Interviewer: The target is a DUF3630 domain-containing protein from Alteromonadaceae.

Target sequence: MQQLTLTTIARNWVCEPNVIRWTGTMPATQQQAVGLCHNIAKVLNARQGESDWGADRLQVRLSADDFEVVLNVEWLCEAVWLEPVGASSALLSKSQMIQNVHQRLLQVLEEADL

Starting minibinder: GEEELERAVERVAAIYGPPPMAKYGGFSKEELRQLIEALSEAEEIVDAMIAEGQDRLKMKAQAVRNLKALFEEQLQ

Co-folded model of the target and the binder:
Amino acid sequence: MQQLTLTTIARNWVCEPNVIRWTGTMPATQQQAVGLCHNIAKVLNARQGESDWGADRLQVRLSADDFEVVLNVEWLCEAVWLEPVGASSALLSKSQMIQNVHQRLLQVLEEADL
Amino acid sequence: GEEELERAVERVAAIYGPPPMAKYGGFSKEELRQLIEALSEAEEIVDAMIAEGQDRLKMKAQAVRNLKALFEEQLQ
């Protein structure tokens, strides 16, 4: 059950040059948004930072050895996206981090082909 | 209705919105006035839709109010 839910999450992204955009259902409540962020962190096998609630956005830092991104949930425009931030390593560009995240999503889908 | 709400939100998004064209700060007074005007229109529309039962829009309505207050403070 949880694996099928995580596969559904892994499937709902479009990779763009500067961001990875969520194509799934927009969370309708704060609780749904927190749950979505938690499940995205699990799919990416990332360390989840503290939630930052701004005027229009929930922002959560997600960190792994090969990427560091901010997950944004914005209600005005009904948008969710991952945006790379300054890497802990000088060897990783933002473009490379996007590719690393995208590759992680593809790996989850390959492992869950049941 | 939904079309009018979308148009008001698009006016906001032309100045403040998700990537790639997002601007997060440094708005001129003219930009702030345009943002506040569009957000005031969106607020009226979205509140009416919620009053008619569209509870799914509650987070959007809160975002509209929060952003309007933020930009009004910056205009001061």

Designer: All structures and outcomes here are computed rather than measured, with each effect judged by comparing predicted interfaces.

Interviewer: What does M59K, in the binder's third helix, do?

Designer: It is predicted to destabilize the complex. Methionine lies against the target's T29, Q30 and W75, whereas lysine only grazes target A28. A charged tip is probably a poor substitute for a flexible, nonpolar chain beside tryptophan. M59 stays.

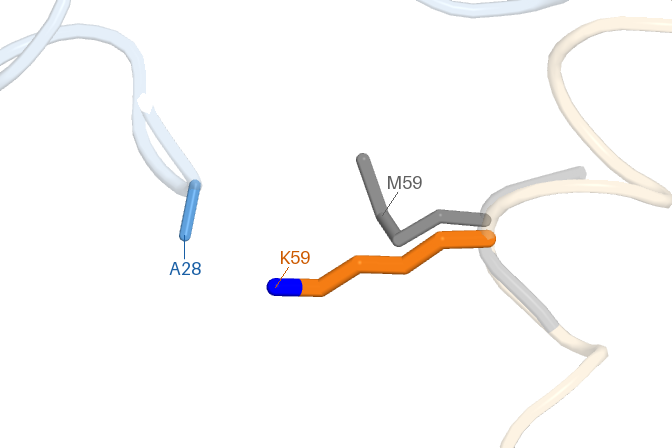
M59K near target A28, with the old binder laid onto the new pose; close-ups show the old side chain in gray, the new in orange and target residues in blue. Each close-up shows one of several predicted models, with close polar atoms joined by dashes; the description keeps to bonds found in a majority of the models.

Interviewer: And Y24F, in the loop after the binder's first helix?

Designer: That is predicted to be helpful. Tyrosine rests on target R57, while phenylalanine, lacking the hydroxyl, just brushes target D56. The loop's contacts also shift: binder P18 leaves target E74, C77 and A79, binder P19 picks up C77 and A79, and binder P20 meets target V19. The benefit may come from this reseating more than from the ring itself. This candidate becomes the parent, the design on which further changes are made.

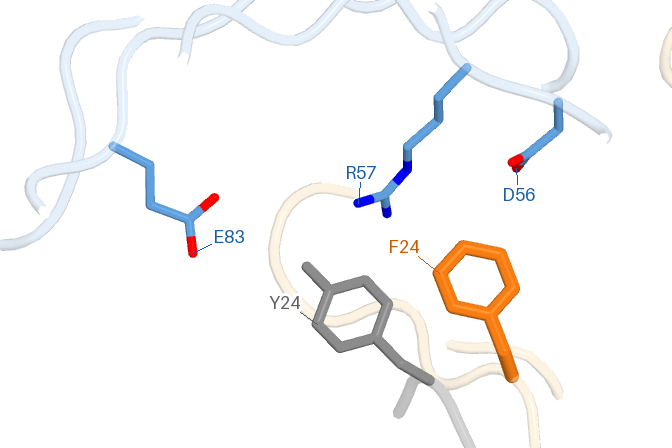
Y24F with target D56, R57 and E83.

Interviewer: What about P19D, in the same loop?

Designer: The prediction is that it is harmful. Proline nestles against the target's E74, C77, A79 and W81, but aspartate finds no lasting contact, and neighboring binder P20 loses its hold too. A negative charge likely suits this largely nonpolar patch poorly, especially beside a glutamate. The parent keeps P19.

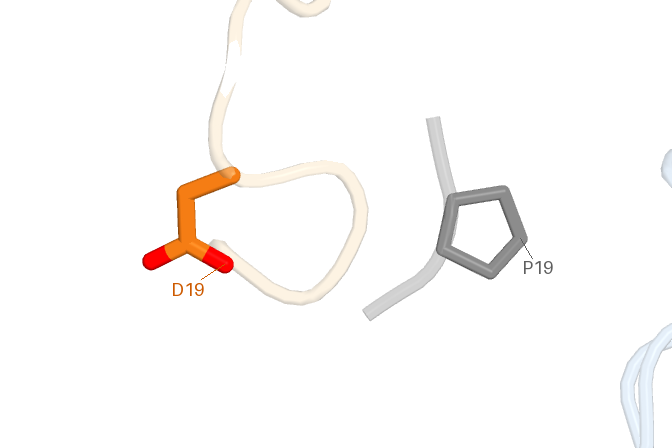
P19D, with the old binder laid onto the new pose.

Interviewer: How does N66F, in the third helix, fare?

Designer: It is predicted to destabilize the complex. Both side chains touch target A55, but only asparagine can hydrogen bond to its backbone. The extra nonpolar surface apparently does not repay the lost bond, so N66 remains.

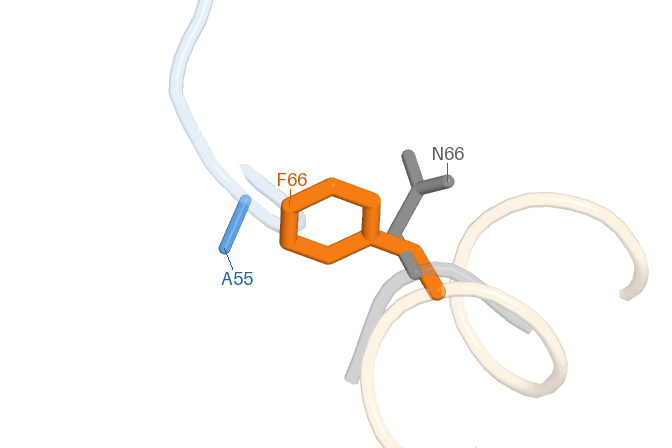
N66F beside target A55.

Interviewer: What happens with V9W, in the first helix?

Designer: This change is predicted to be very harmful and is dropped. Valine sits against target L76; with tryptophan, the binder cannot be placed reliably. The large ring may not fit, though no dependable contacts are available to confirm that.

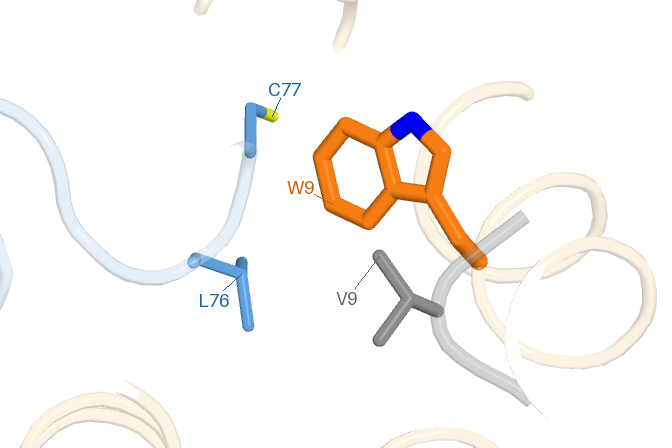
V9W with target L76 and C77.

Interviewer: And A63L, in the third helix?

Designer: It is predicted to destabilize the complex greatly. Alanine's methyl group touches target D56, and the leucine candidate has no trustworthy docking arrangement. My inference is that the helix runs too close to the target for a longer, branched side chain. Alanine is retained.

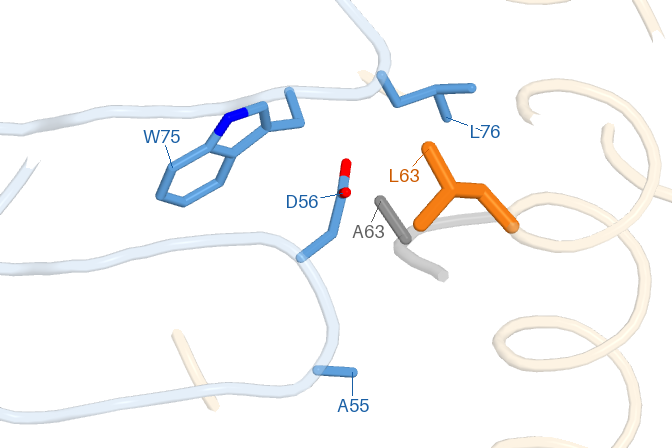
A63L with target A55, D56, W75 and L76.

Interviewer: What does L67W do, one turn along?

Designer: It too is predicted to be very harmful. Leucine contacts the target's D56 and L76, while tryptophan leaves the binder's position uncertain. Excess bulk is again a plausible but unconfirmed cause, and L67 stays.

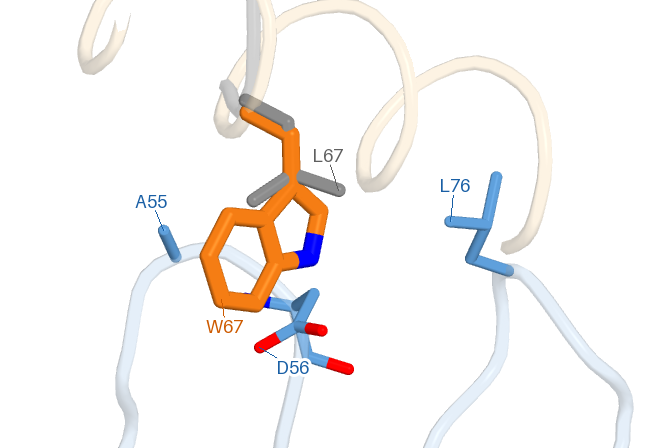
L67W laid onto the earlier design's pose, with target A55, D56 and L76.

Interviewer: How about M21E, back in the loop?

Designer: That is predicted to be harmless, with no real gain. Methionine has no consistent partner, and glutamate only skims target R57 without forming a salt bridge. Merely putting an opposite charge nearby seems insufficient. The parent is unchanged.

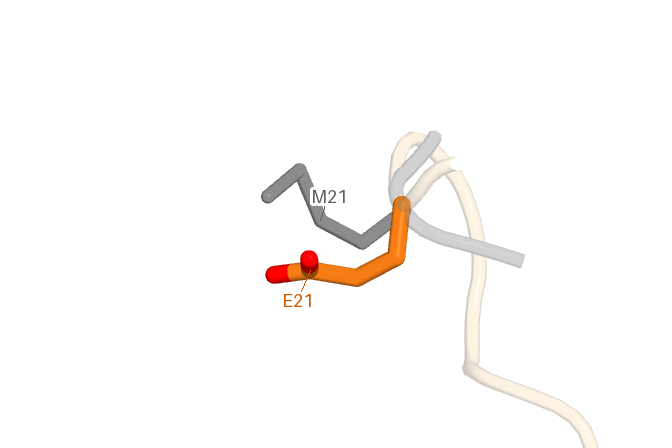
M21E in the binder's loop.

Interviewer: What comes of P19E?

Designer: The complex is predicted to be destabilized. Glutamate reaches farther than aspartate, yet it likewise keeps none of proline's contacts, and binder P20 slips off target V19. Extra length does not appear to make an acid fit here, so proline remains.

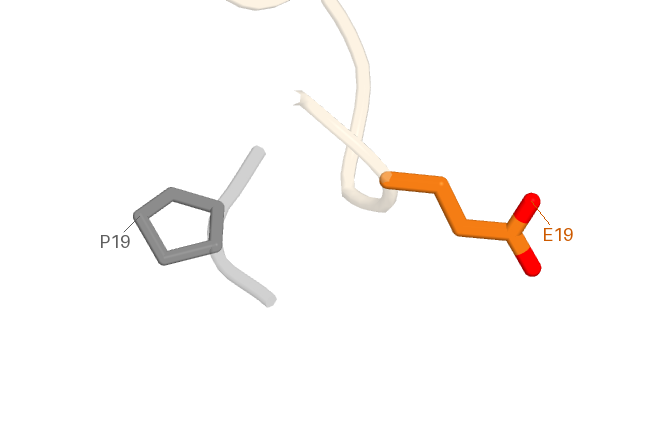
P19E, with the old binder superimposed on the new pose.

Interviewer: And P20W, next door?

Designer: It is predicted to be harmful and is set aside. Tryptophan keeps proline's contacts with target V19 and W81 and adds target R21, while binder Y16 loses touch with target L76. The contacts do not clearly explain the result, but reaching more residues is no guarantee of a better fit.

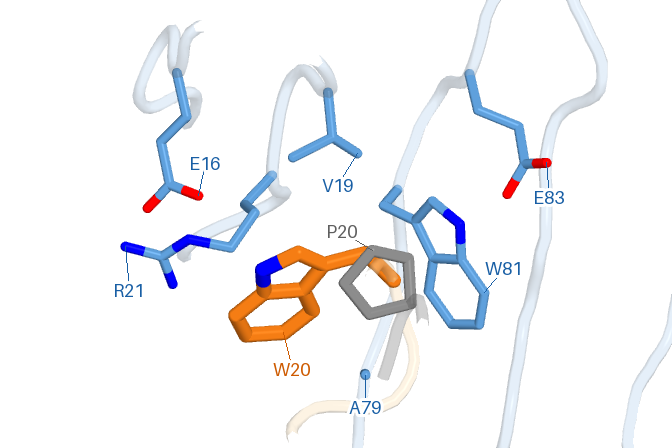
P20W with target residues including V19, R21 and W81.

Interviewer: What about Y16R, in the first helix?

Designer: This is predicted to stabilize the complex. Tyrosine hydrogen bonds to target D56 and leans on target L76. Arginine trades those contacts for a salt bridge with D56, and the charge pairing presumably outweighs the lost packing. The parent now carries Y24F and Y16R.

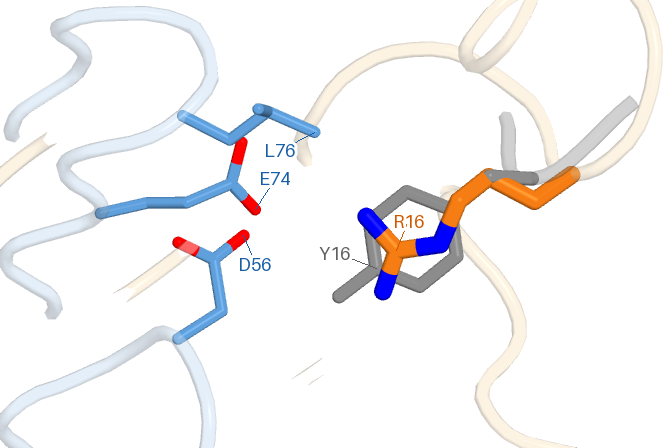
Y16R with target D56, E74 and L76.

Interviewer: How does P20I compare with that parent?

Designer: It is predicted to be helpful and is carried forward. Isoleucine touches the same target residues as proline, V19 and W81, while binder P19 gains a backbone hydrogen bond to target R57. Binder R16 also comes close to R57, a pairing of like charges that seems tolerated. Given the tryptophan result, a medium-sized aliphatic side chain may seat the loop better than either proline or a large aromatic ring.

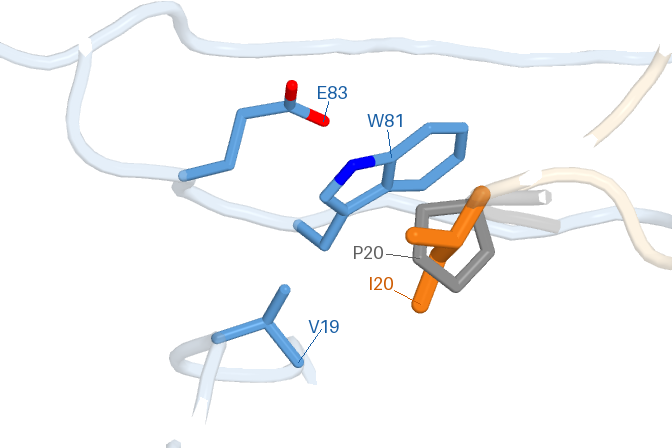
P20I with target V19, W81 and E83.

Interviewer: What does P19N do in this setting?

Designer: It is predicted to destabilize the complex severely. Asparagine preserves the backbone bond to target R57 and the contact with target W81, but gives up E74, C77 and A79, and binder I20 parts from W81. Since asparagine is neutral, charge alone cannot explain this position. Proline's compact ring and constrained backbone probably matter, and it stays.

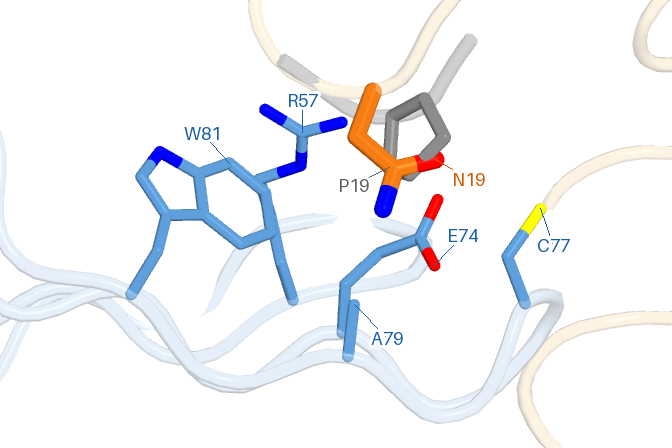
P19N with target R57, E74, C77, A79 and W81.

Interviewer: And V46I, in the second helix?

Designer: It is predicted to be harmless. Neither valine nor the slightly larger isoleucine engages the target consistently, which fits the lack of any clear effect. The parent keeps valine.

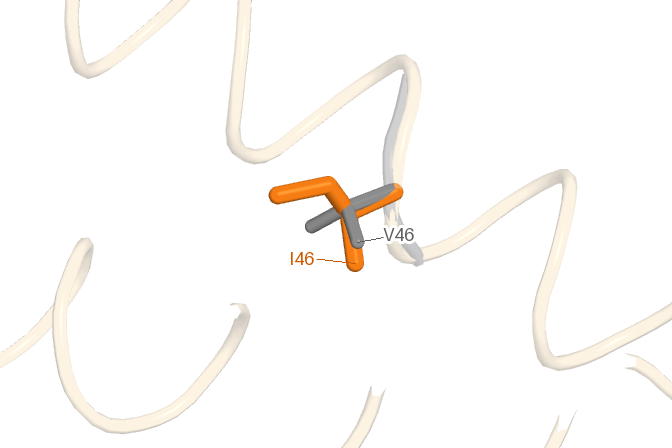
V46I in the binder's second helix.

Interviewer: What happens with F24N, in the loop?

Designer: Predicted stability is about the same. In the current parent, phenylalanine lies against target D56 and R57, while asparagine holds on to neither. Elsewhere, binder R56 gains a salt bridge with target E78 and binder L67 reaches target A55, though binder P19 leaves target E74. Either the ring contributes little or the new contacts compensate. F24 is retained.

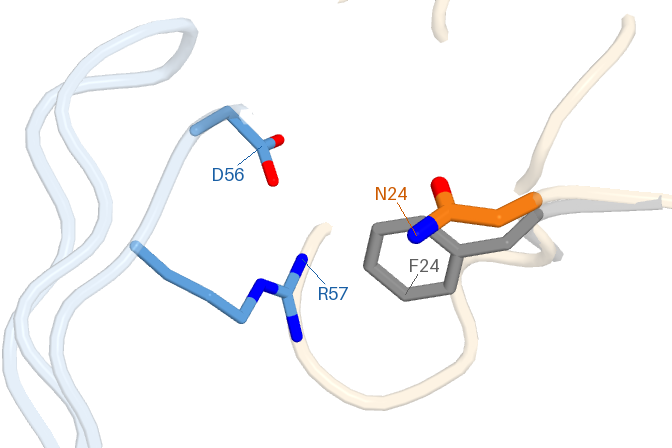
F24N with target D56 and R57.

Interviewer: How about M59Y, in the third helix?

Designer: That is predicted to be very harmful. Tyrosine keeps methionine's contacts with target T29, Q30 and W75, adds target A28, and hydrogen bonds to the backbone of Q30, so the contacts do not account for the loss. With lysine also unfavorable, the site may prefer a side chain that is both pliable and nonpolar. M59 stays.

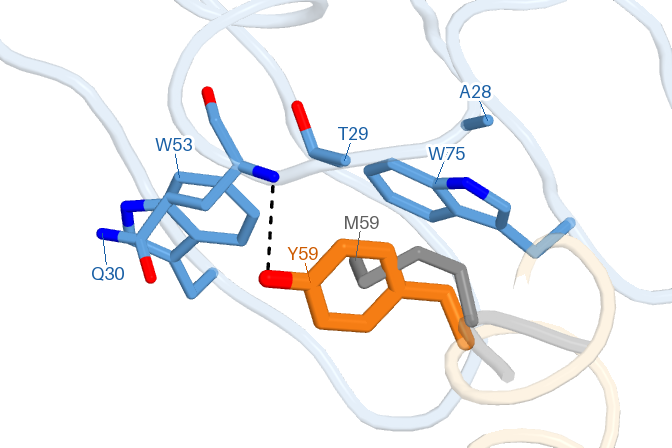
M59Y with target A28, T29, Q30, W53 and W75.

Interviewer: Which candidate is best overall?

Designer: The one combining Y24F, Y16R and P20I. Its interface is modelled with confidence, and its complex is predicted to be far more stable than the starting one.

Its sequence: GEEELERAVERVAAIRGPPIMAKFGGFSKEELRQLIEALSEAEEIVDAMIAEGQDRLKMKAQAVRNLKALFEEQLQ

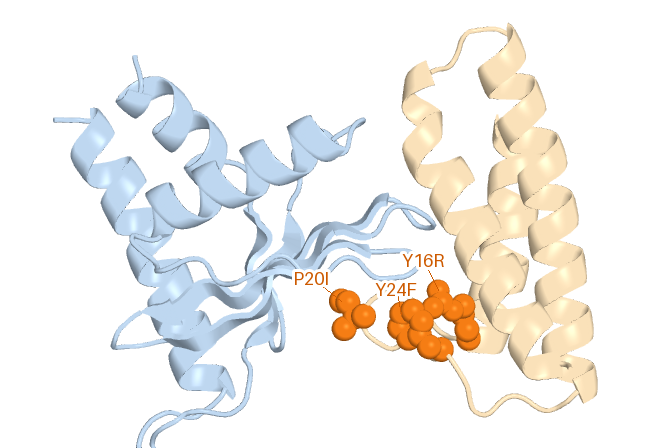
The whole final complex, with the target in pale blue, the binder in pale orange and the side chains changed by Y16R, P20I and Y24F as orange spheres.

Interviewer: So what does this target want from a binder?

Designer: The predictions favor a binder loop with proline at 19, covering target E74, C77, A79 and W81, and isoleucine at 20, against target V19 and W81. They favor arginine at 16 to pair with target D56, asparagine at 66 to bond to the backbone of target A55, and methionine at 59 beside target T29, Q30 and W75. At 24, phenylalanine does better than tyrosine, though asparagine serves about as well as phenylalanine. Binder V12 and K60 also touch target L76, and K60 pairs with target E78, but neither is varied here.

The predictions argue against acids or asparagine at 19, tryptophan at 20, lysine or tyrosine at 59, and phenylalanine at 66. They also favor keeping the binder's aliphatic V9, A63 and L67, where each bulkier replacement is predicted to be very harmful. Binder positions 21 and 46 appear indifferent to the changes tried.